The target is 30S ribosomal protein S25e from Pyrodictium.

Target sequence: MSERSGREYTAFVPESLYKRISKEIKKEKFVTPYMVAEKYNMTVSLAKQVLRRLEKEGIVELYAPNRRAPIYIIKS

Starting nanobody, the binder, numbered sequentially along its chain: QVQLQESGGGLVQPGGSLRLSCAASGSVSDEDPMGWYRQAPGKQREPVAISPSGVPPLYAEPVKGRFTISRDNAQNKVYLQMNSLKPEDTAVYYCWLINLDRGRFSWGQGTQVTVSS

The predicted pose of the binder on its target:
Amino acid sequence: MSERSGREYTAFVPESLYKRISKEIKKEKFVTPYMVAEKYNMTVSLAKQVLRRLEKEGIVELYAPNRRAPIYIIKS
Amino acid sequence: QVQLQESGGGLVQPGGSLRLSCAASGSVSDEDPMGWYRQAPGKQREPVAISPSGVPPLYAEPVKGRFTISRDNAQNKVYLQMNSLKPEDTAVYYCWLINLDRGRFSWGQGTQVTVSS
């Protein structure tokens, strides 16, 4: 395990982390995979998966489609 | 590589205005999303505004209606016009860019905005 100023999630997002993200993201107006990756210390690839799951659950909506940096808005 | 340099910060009274600028240099595209974060003392960095390609910009709720993000693609600059400033807006403001060709996220060094009477 290499020390790089903390631990990064690379394989999967634990359900407890997902629920925390789901709760906290509702306080925001918009979000990108880069914002999720930075705040919750995960890869951008996993952050994209989190956002797709949030979209499927109706918590976020795709605002600006983009292969590398989709921008979502939080549904109120 | 992309380098970002913020400017335009300063001390301003409540109700005042400031215009922040961010100059991007290097391999940038009009399609690269750009935006602004801010970080107040003792707080986490929070998003302020984002200017995606081809769609209207989005704003964080505390600044909506008071701040306007705009782009000058000919000069590779993004601006943040901040009106009706409040003490709560005091923070270091960071410009950022997502370089789509390389999949990289870049930030500037930040510019201090202080709103105080």
């Amino acid at each position: 395990m290499s020390e790089r100023s903390g631990r990064e999630y690379t394989a999967f997002v634990p359900e407890s982390l997902y629920k925390r993200i789901s709760k906290e993201i509702k306080k925001e107006k918009f979000v990108t995979p880069y914002m999720v990756a930075e705040k919750y210390n995960m890869t951008v690839s996993l952050a994209k998966q989190v956002l797709r799951r949030l979209e499927k659950e109706g918590i976020v909506e795709l605002y600006a489609p983009n292969r590398r940096a989709p921008i979502y808005i939080i549904k109120s | 590589q992309v380098q970002l340099q913020e400017s335009g910060g300063g001390l301003v009274q409540p109700g005042g205005s400031l215009r922040l600028s961010c100059a991007a240099s290097g391999s940038v595209s009009d399609e690269d999303p750009m935006g602004w974060y801010r970080q107040a003392p003792g707080k986490q960095r929070e998003p302020v505004a984002i200017s995606p390609s081809g769609v209207p910009p989005l704003y964080a709720e505390p600044v909506k209606g008071r701040f306007t993000i705009s782009r000058d693609n000919a000069q590779n600059k993004v601006y943040l016009q901040m009106n009706s400033l409040k003490p709560e807006d005091t923070a270091v403001y960071y410009c950022w860019l997502i370089n789509l060709d390389r999949g990289r996220f870049s930030w500037g060094q930040g510019t201090q905005v202080t709103v105080s009477s």

All structures and effects here are computed predictions, not measurements.

## Round 1

Q: The binder's Val55 (CDR2) rests on the target's Tyr63. In CDR3, Ile98 touches target Tyr34 and Ala69, and Asp101 grazes target Arg68. What do V55I, I98V and D101T do to binding?

A: They weaken predicted binding. No reliable pose emerges, so contacts cannot explain why. The starting design remains the template, the best so far.

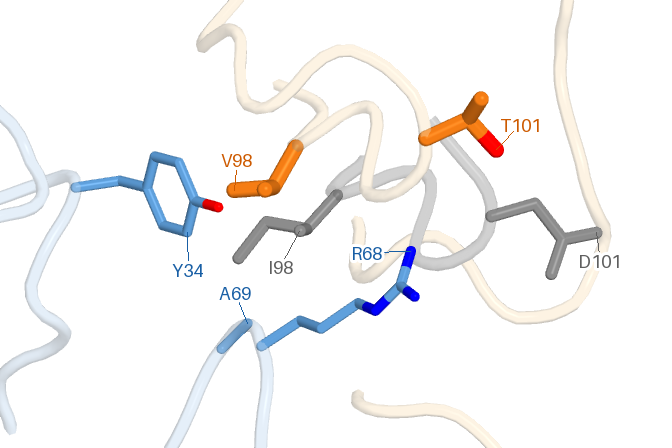
I98V and D101T near target Tyr34, Arg68 and Ala69, with old side chains gray, new ones orange and target residues blue. Here and below, any dashes link polar atoms that lie close in one sampled model; the text follows the consensus of the predictions, so the two can differ.

## Round 2

Q: Binder Leu58 (CDR2) nestles against target Phe30, Tyr63 and Ile73, while binder Arg104 (CDR3) brushes target Tyr34. True or false: L58D with R104K strengthens binding.

A: False; predicted binding weakens, and the pose is uncertain. A carboxylate probably suits that hydrophobic patch poorly, though R104K may contribute.

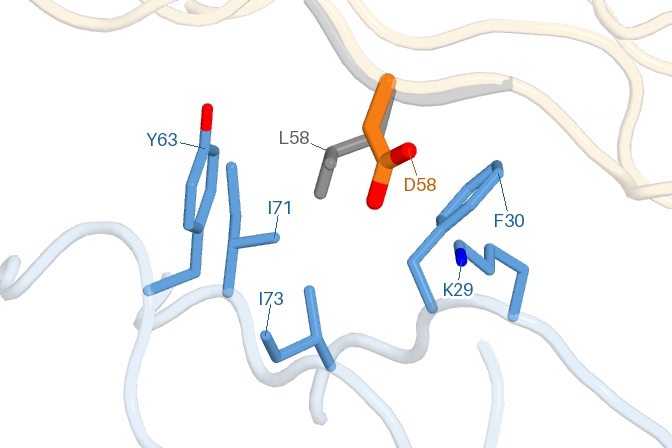
L58D, overlaid on the earlier pose, near target Phe30, Tyr63 and Ile73.

## Round 3

Q: Binder Leu58 sits on that same patch, and the backbone of binder Gly103 (CDR3) hydrogen-bonds to target Tyr34. Gain, loss or no change from L58F with G103L?

A: A predicted loss, again without a dependable pose. Either larger side chain might crowd the interface.

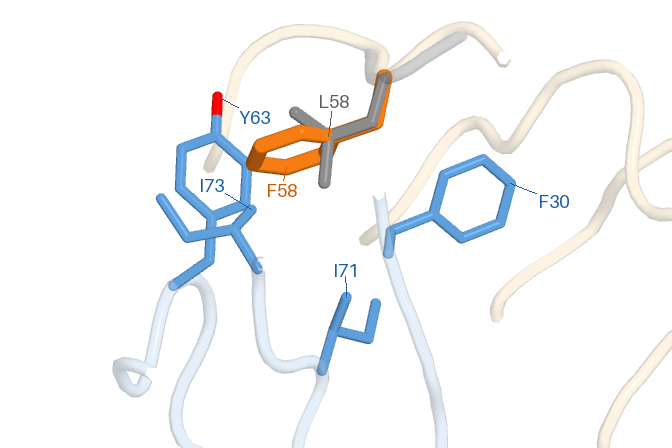
L58F, overlaid on the earlier pose, near target Phe30, Tyr63 and Ile73.

## Round 4

Q: Binder Leu100 (CDR3) touches target Asn66 and makes a backbone hydrogen bond to target Arg68, which binder Asp101 skims. What do L100A and D101E do?

A: Nothing notable; predicted binding holds steady and the template stays. Ala100 keeps the backbone bond but loses the Asn66 contact, and Glu101 remains peripheral. The leucine side chain seems dispensable.

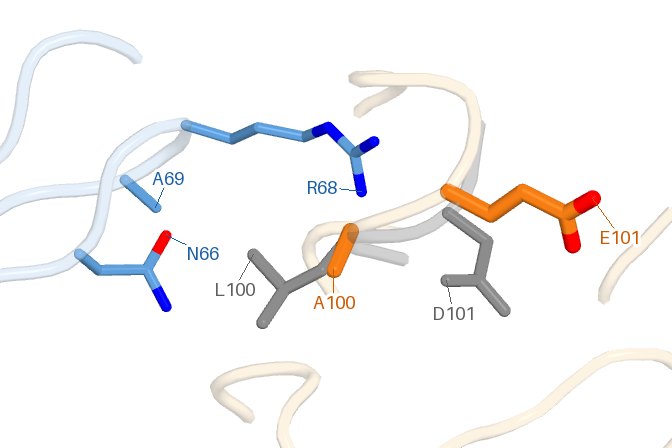
L100A and D101E near target Asn66, Arg68 and Ala69.

## Round 5

Q: Binder Leu100 contacts target Asn66 and Arg68, and binder Gly103 bonds to target Tyr34 through its backbone. True or false: L100P with G103D strengthens binding.

A: True; predicted binding improves greatly, and this becomes the template. Pro100 lies against Arg68, while Asp103 hydrogen-bonds to Tyr34 and touches target Val44. The binder's CDR1 joins in: Glu31's backbone bonds to Asn66, Asp32 forms a salt bridge with Arg68, and Pro33 meets target Ala69. Proline may stiffen CDR3 while aspartate anchors it, but their contributions cannot be separated.

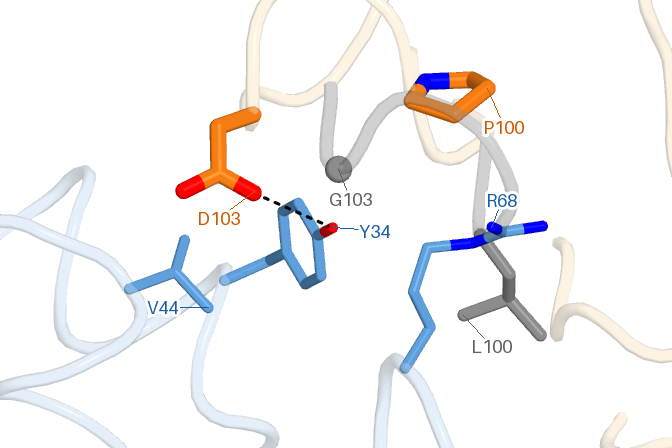
L100P and G103D near target Tyr34, Val44 and Arg68, with the old binder overlaid on the new pose.

## Round 6

Q: Binder Tyr59 (CDR2) grazes target Lys29 and Phe30. In CDR3, Ile98 touches target Tyr34 and Ala69, and Phe105 touches target Tyr34 and Met35. Gain, loss or no change from Y59L, I98V and F105Y?

A: A large predicted loss. Leu59 and Val98 keep their partners, but Tyr105 loses Met35 and binder Asp103 leaves target Val44, although binder Arg45 gains a salt bridge with target Glu38. The added hydroxyl may disturb packing, but no mutation is isolated.

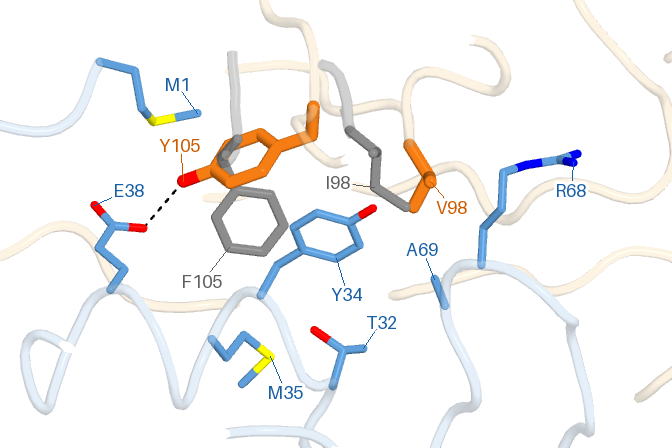
F105Y and I98V near target Tyr34, Met35 and Ala69.

## Round 7

Q: Binder Arg102 (CDR3) has no lasting target contact. What does R102P do?

A: It weakens predicted binding. Pro102 makes no lasting contact either, but neighbouring Asp103 loses target Val44, and binder Arg45 loses target Met1. Proline probably constrains the loop unfavorably here.

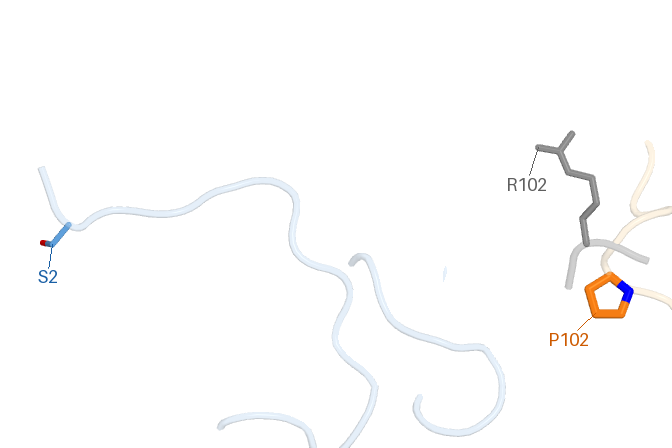
R102P with target Ser2.

## Round 8

Q: Binder Ile50 (CDR2) lies against target Phe30 and Ile71. True or false: I50L strengthens binding.

A: False; predicted binding weakens. Leucine keeps both partners, and although binder Arg45 loses target Met1, the contacts offer no clear explanation. Isoleucine's branching may simply fit better.

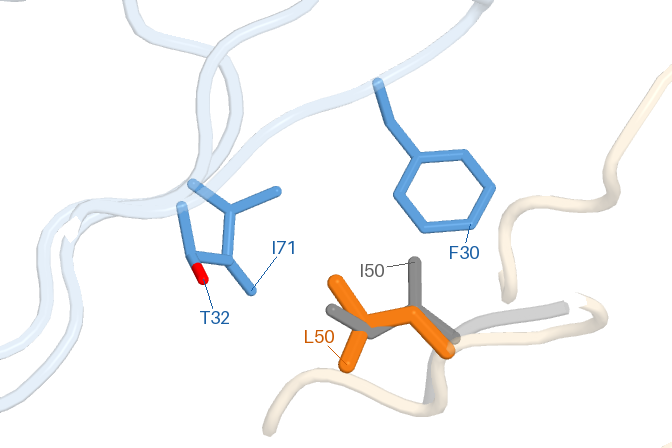
I50L near target Phe30, Thr32 and Ile71.

## Round 9

Q: Binder Asp103 hydrogen-bonds to target Tyr34 and touches target Val44. Gain, loss or no change from D103F?

A: A predicted loss. Phenylalanine only brushes those residues, and the hydrogen bond disappears. The site appears to favor a small polar group over a ring.

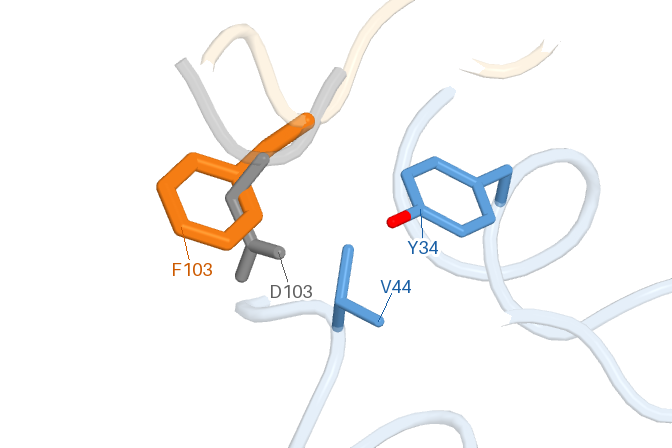
D103F near target Tyr34 and Val44.

## Round 10

Q: Binder Phe105 rests on target Tyr34 and Met35. What does F105M do?

A: It strengthens predicted binding and joins the template. Met105 keeps only Tyr34. Binder Ile98 shifts from target Ala69 to Arg68, which binder Pro100 releases. These contacts do not explain the gain; perhaps a flexible hydrophobic chain settles more easily than a rigid ring.

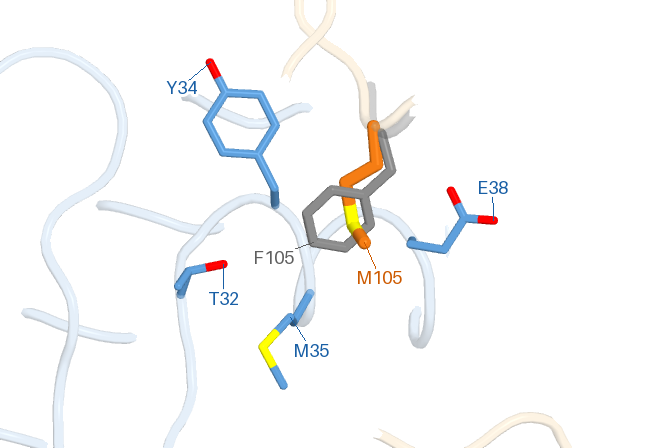
F105M near target Tyr34, Met35 and Glu38.

## Round 11

Q: Binder Tyr59 skims target Lys29 and Phe30, and binder Met105 touches target Tyr34. True or false: Y59L with M105K strengthens binding.

A: False; predicted binding falls sharply. Leu59 stays peripheral, and Lys105 keeps Tyr34 while adding a salt bridge to target Glu38. However, binder Glu61 loses its bridge to Lys29, and binder Asp103 leaves target Val44. A charge at 105 may be costly, but Y59L, shared with round 6, is also suspect.

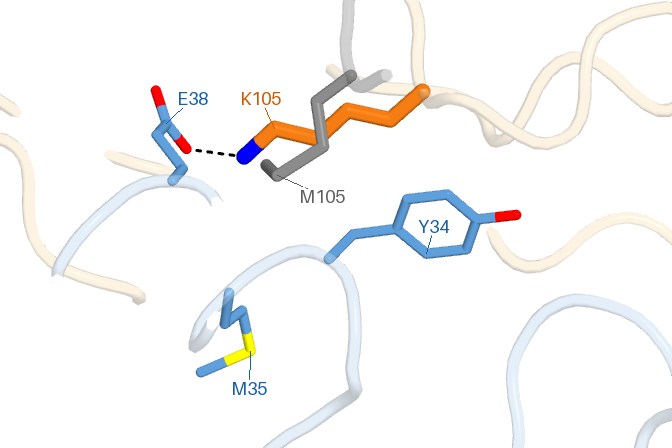
M105K near target Tyr34, Met35 and Glu38.

## Round 12

Q: Binder Pro52 (CDR2) sits on target Ile71, and binder Arg104 brushes target Glu8 and Tyr34. Gain, loss or no change from P52E with R104S?

A: A large predicted loss. Glu52 keeps Ile71 and hydrogen-bonds to target Asn66, while Ser104 only grazes Tyr34. Binder Asp101 gains a salt bridge to target Arg68, but CDR1 loses its links to Asn66, Arg68 and Ile71. Glutamate may displace CDR1, though R104S could share responsibility.

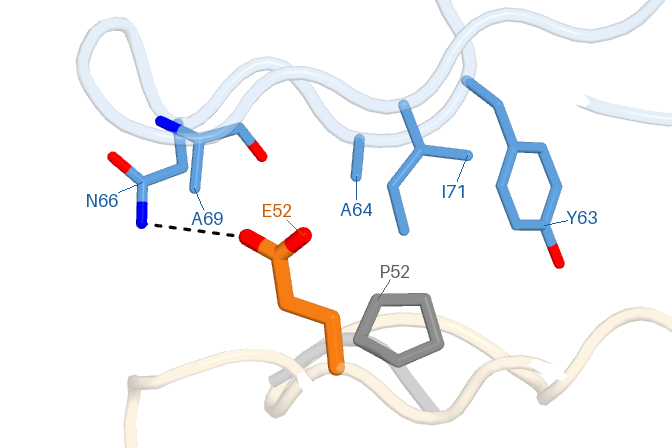
P52E near target Tyr63, Asn66 and Ile71.

## Round 13

Q: In the binder, Pro57 (CDR2) grazes target Tyr63, Tyr59 grazes target Lys29 and Phe30, and Arg102 has no stable partner. What do P57S, Y59F and R102E do?

A: They strengthen predicted binding, and all enter the template. Ser57 and Glu102 make no lasting contact, and Phe59 stays marginal. Binder Asp103 trades its Tyr34 hydrogen bond for one from its backbone to target Arg7, while binder Ile98 and Pro100 regain target Ala69 and Arg68, respectively. The benefit looks indirect, perhaps through loop shape or a better charge match with this basic target.

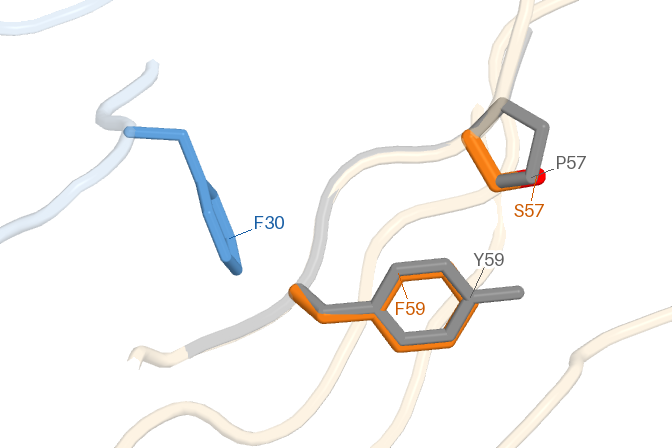
Y59F and P57S with target Phe30.

## Round 14

Q: Binder Pro52 rests on target Ile71. True or false: P52I strengthens binding.

A: False; predicted binding weakens. Ile52 keeps Ile71 and adds target Tyr63, but binder Pro33 and Ile50 both lose Ile71. Compact proline probably leaves room for its neighbours.

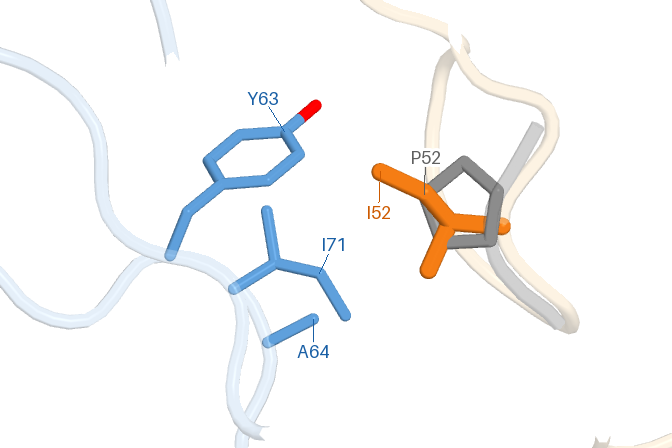
P52I near target Tyr63, Ala64 and Ile71.

## Round 15

Q: Binder Arg104 now hydrogen-bonds to the backbone of target Ser5 and lies along target Arg7, despite their like charges. Gain, loss or no change from R104N?

A: A predicted loss. Asn104 makes only glancing contacts and loses the Ser5 bond. Arginine's reach apparently outweighs the repulsion.

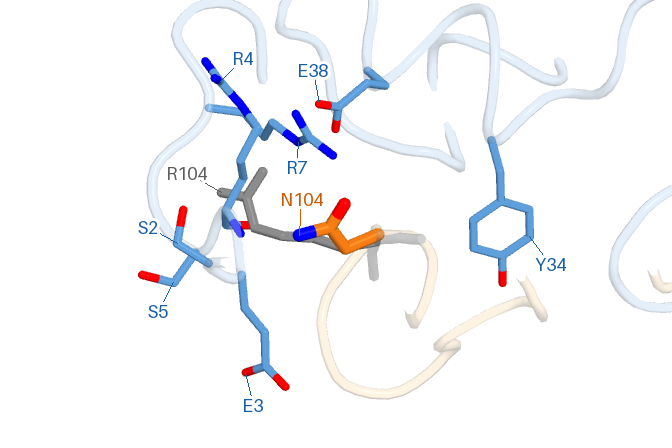
R104N near target Ser5, Arg7 and Tyr34.

## Round 16

Q: Binder Val55 touches target Tyr63, and binder Leu58 touches target Phe30, Tyr63 and Ile73. Binder Asp103 hydrogen-bonds with target Arg7 and the backbone of target Val44, also nestling against that valine. What do V55W, L58I and D103Y do?

A: They greatly weaken predicted binding. Trp55 extends to target Ala64 and Pro65, but Ile58 loses Ile73 and Tyr103 forfeits the hydrogen bonds. Those losses plausibly outweigh tryptophan's added surface.

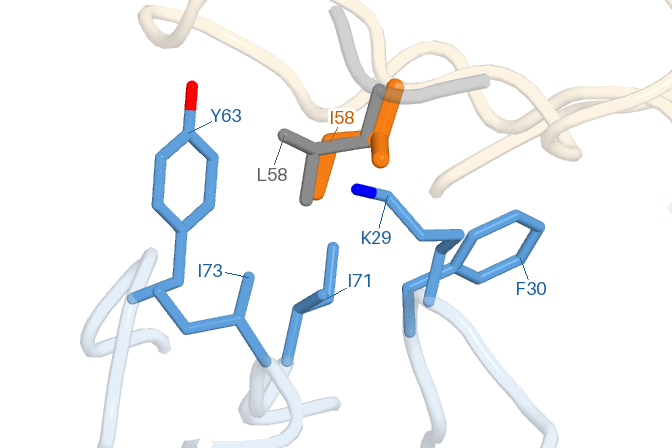
L58I near target Phe30, Tyr63 and Ile73.

## Round 17

Q: Binder Glu31's backbone bonds to target Asn66, binder Pro33 touches target Ala69 and Ile71, and binder Pro52 shares Ile71. True or false: E31S, P33S and P52L strengthen binding.

A: False; predicted binding drops steeply, with no trustworthy pose. Replacing both prolines may undo the packing around Ile71, but the cause is unresolved.

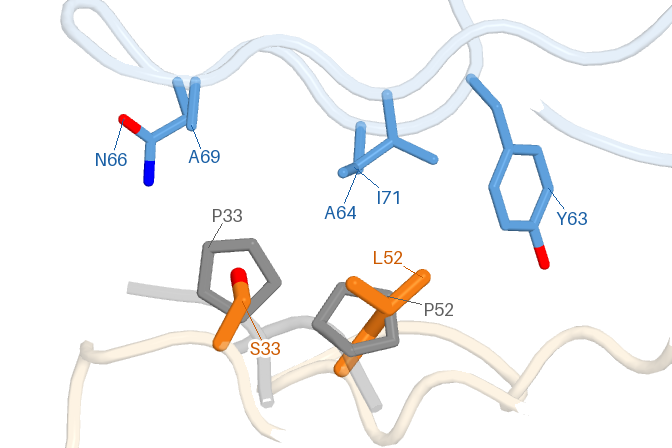
P52L and P33S near target Asn66, Ala69 and Ile71.

## Round 18

Q: Binder Asp103 hydrogen-bonds with target Arg7 and Val44, and rests against the latter. Gain, loss or no change from D103M?

A: A large predicted loss. Methionine still touches Val44, but the hydrogen bonds vanish. As with phenylalanine, hydrophobic bulk seems a poor substitute for polar anchoring.

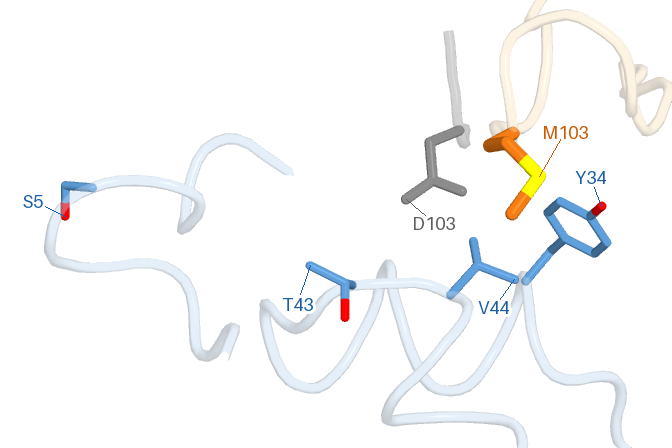
D103M near target Tyr34, Thr43 and Val44.

## Round 19

Q: Binder Leu58 sits on target Phe30, Tyr63 and Ile73, and binder Phe59 skims target Lys29 and Phe30. What do L58K and F59G do?

A: They greatly weaken predicted binding, leaving no reliable pose. Lysine would bring charge onto a hydrophobic patch, and glycine may loosen the backbone; either could matter.

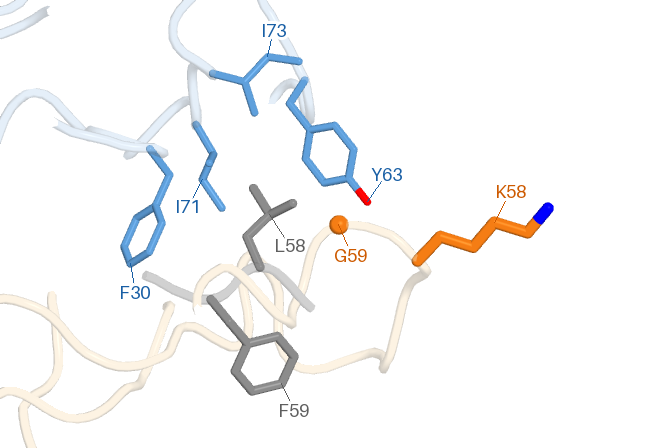
L58K and F59G, overlaid on the earlier pose, near target Phe30, Tyr63 and Ile73.

## What the predictions favor

The best design comes from round 13 and carries P57S, Y59F, L100P, R102E, G103D and F105M. Its predicted binding is far better than the start's, with a confidently modelled interface.

Final sequence: QVQLQESGGGLVQPGGSLRLSCAASGSVSDEDPMGWYRQAPGKQREPVAISPSGVPSLFAEPVKGRFTISRDNAQNKVYLQMNSLKPEDTAVYYCWLINPDEDRMSWGQGTQVTVSS

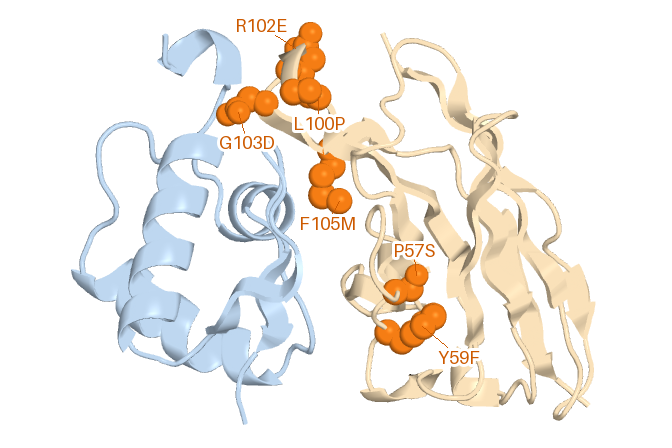
The final complex, with the target pale blue, the binder pale orange and the changed side chains as orange spheres.

The predictions favor closely fitted hydrophobic side chains over the target's Phe30, Tyr63, Ile71 and Ile73, supplied by binder Pro33, Ile50, Pro52, Val55 and Leu58. Even conservative changes can cost, and every variant replacing Leu58 fares worse, though always alongside other mutations. Target Tyr34 and Met35 suit nonpolar partners too: binder Ile98 touches the former, and flexible Met105 reaches both in the final model.

Around that core, the models favor binder Pro100 against target Arg68, a small polar Asp103 by target Val44 and Arg7, and a long Arg104 reaching target Ser5. Binder Asp32 and Glu61 supply acidic partners for target Arg68 and Lys29.

They disfavor hydrophobic bulk at binder position 103, proline at 102, larger residues at 52 and probably charge at 58 or 105. A new contact is a poor trade when its neighbours lose theirs.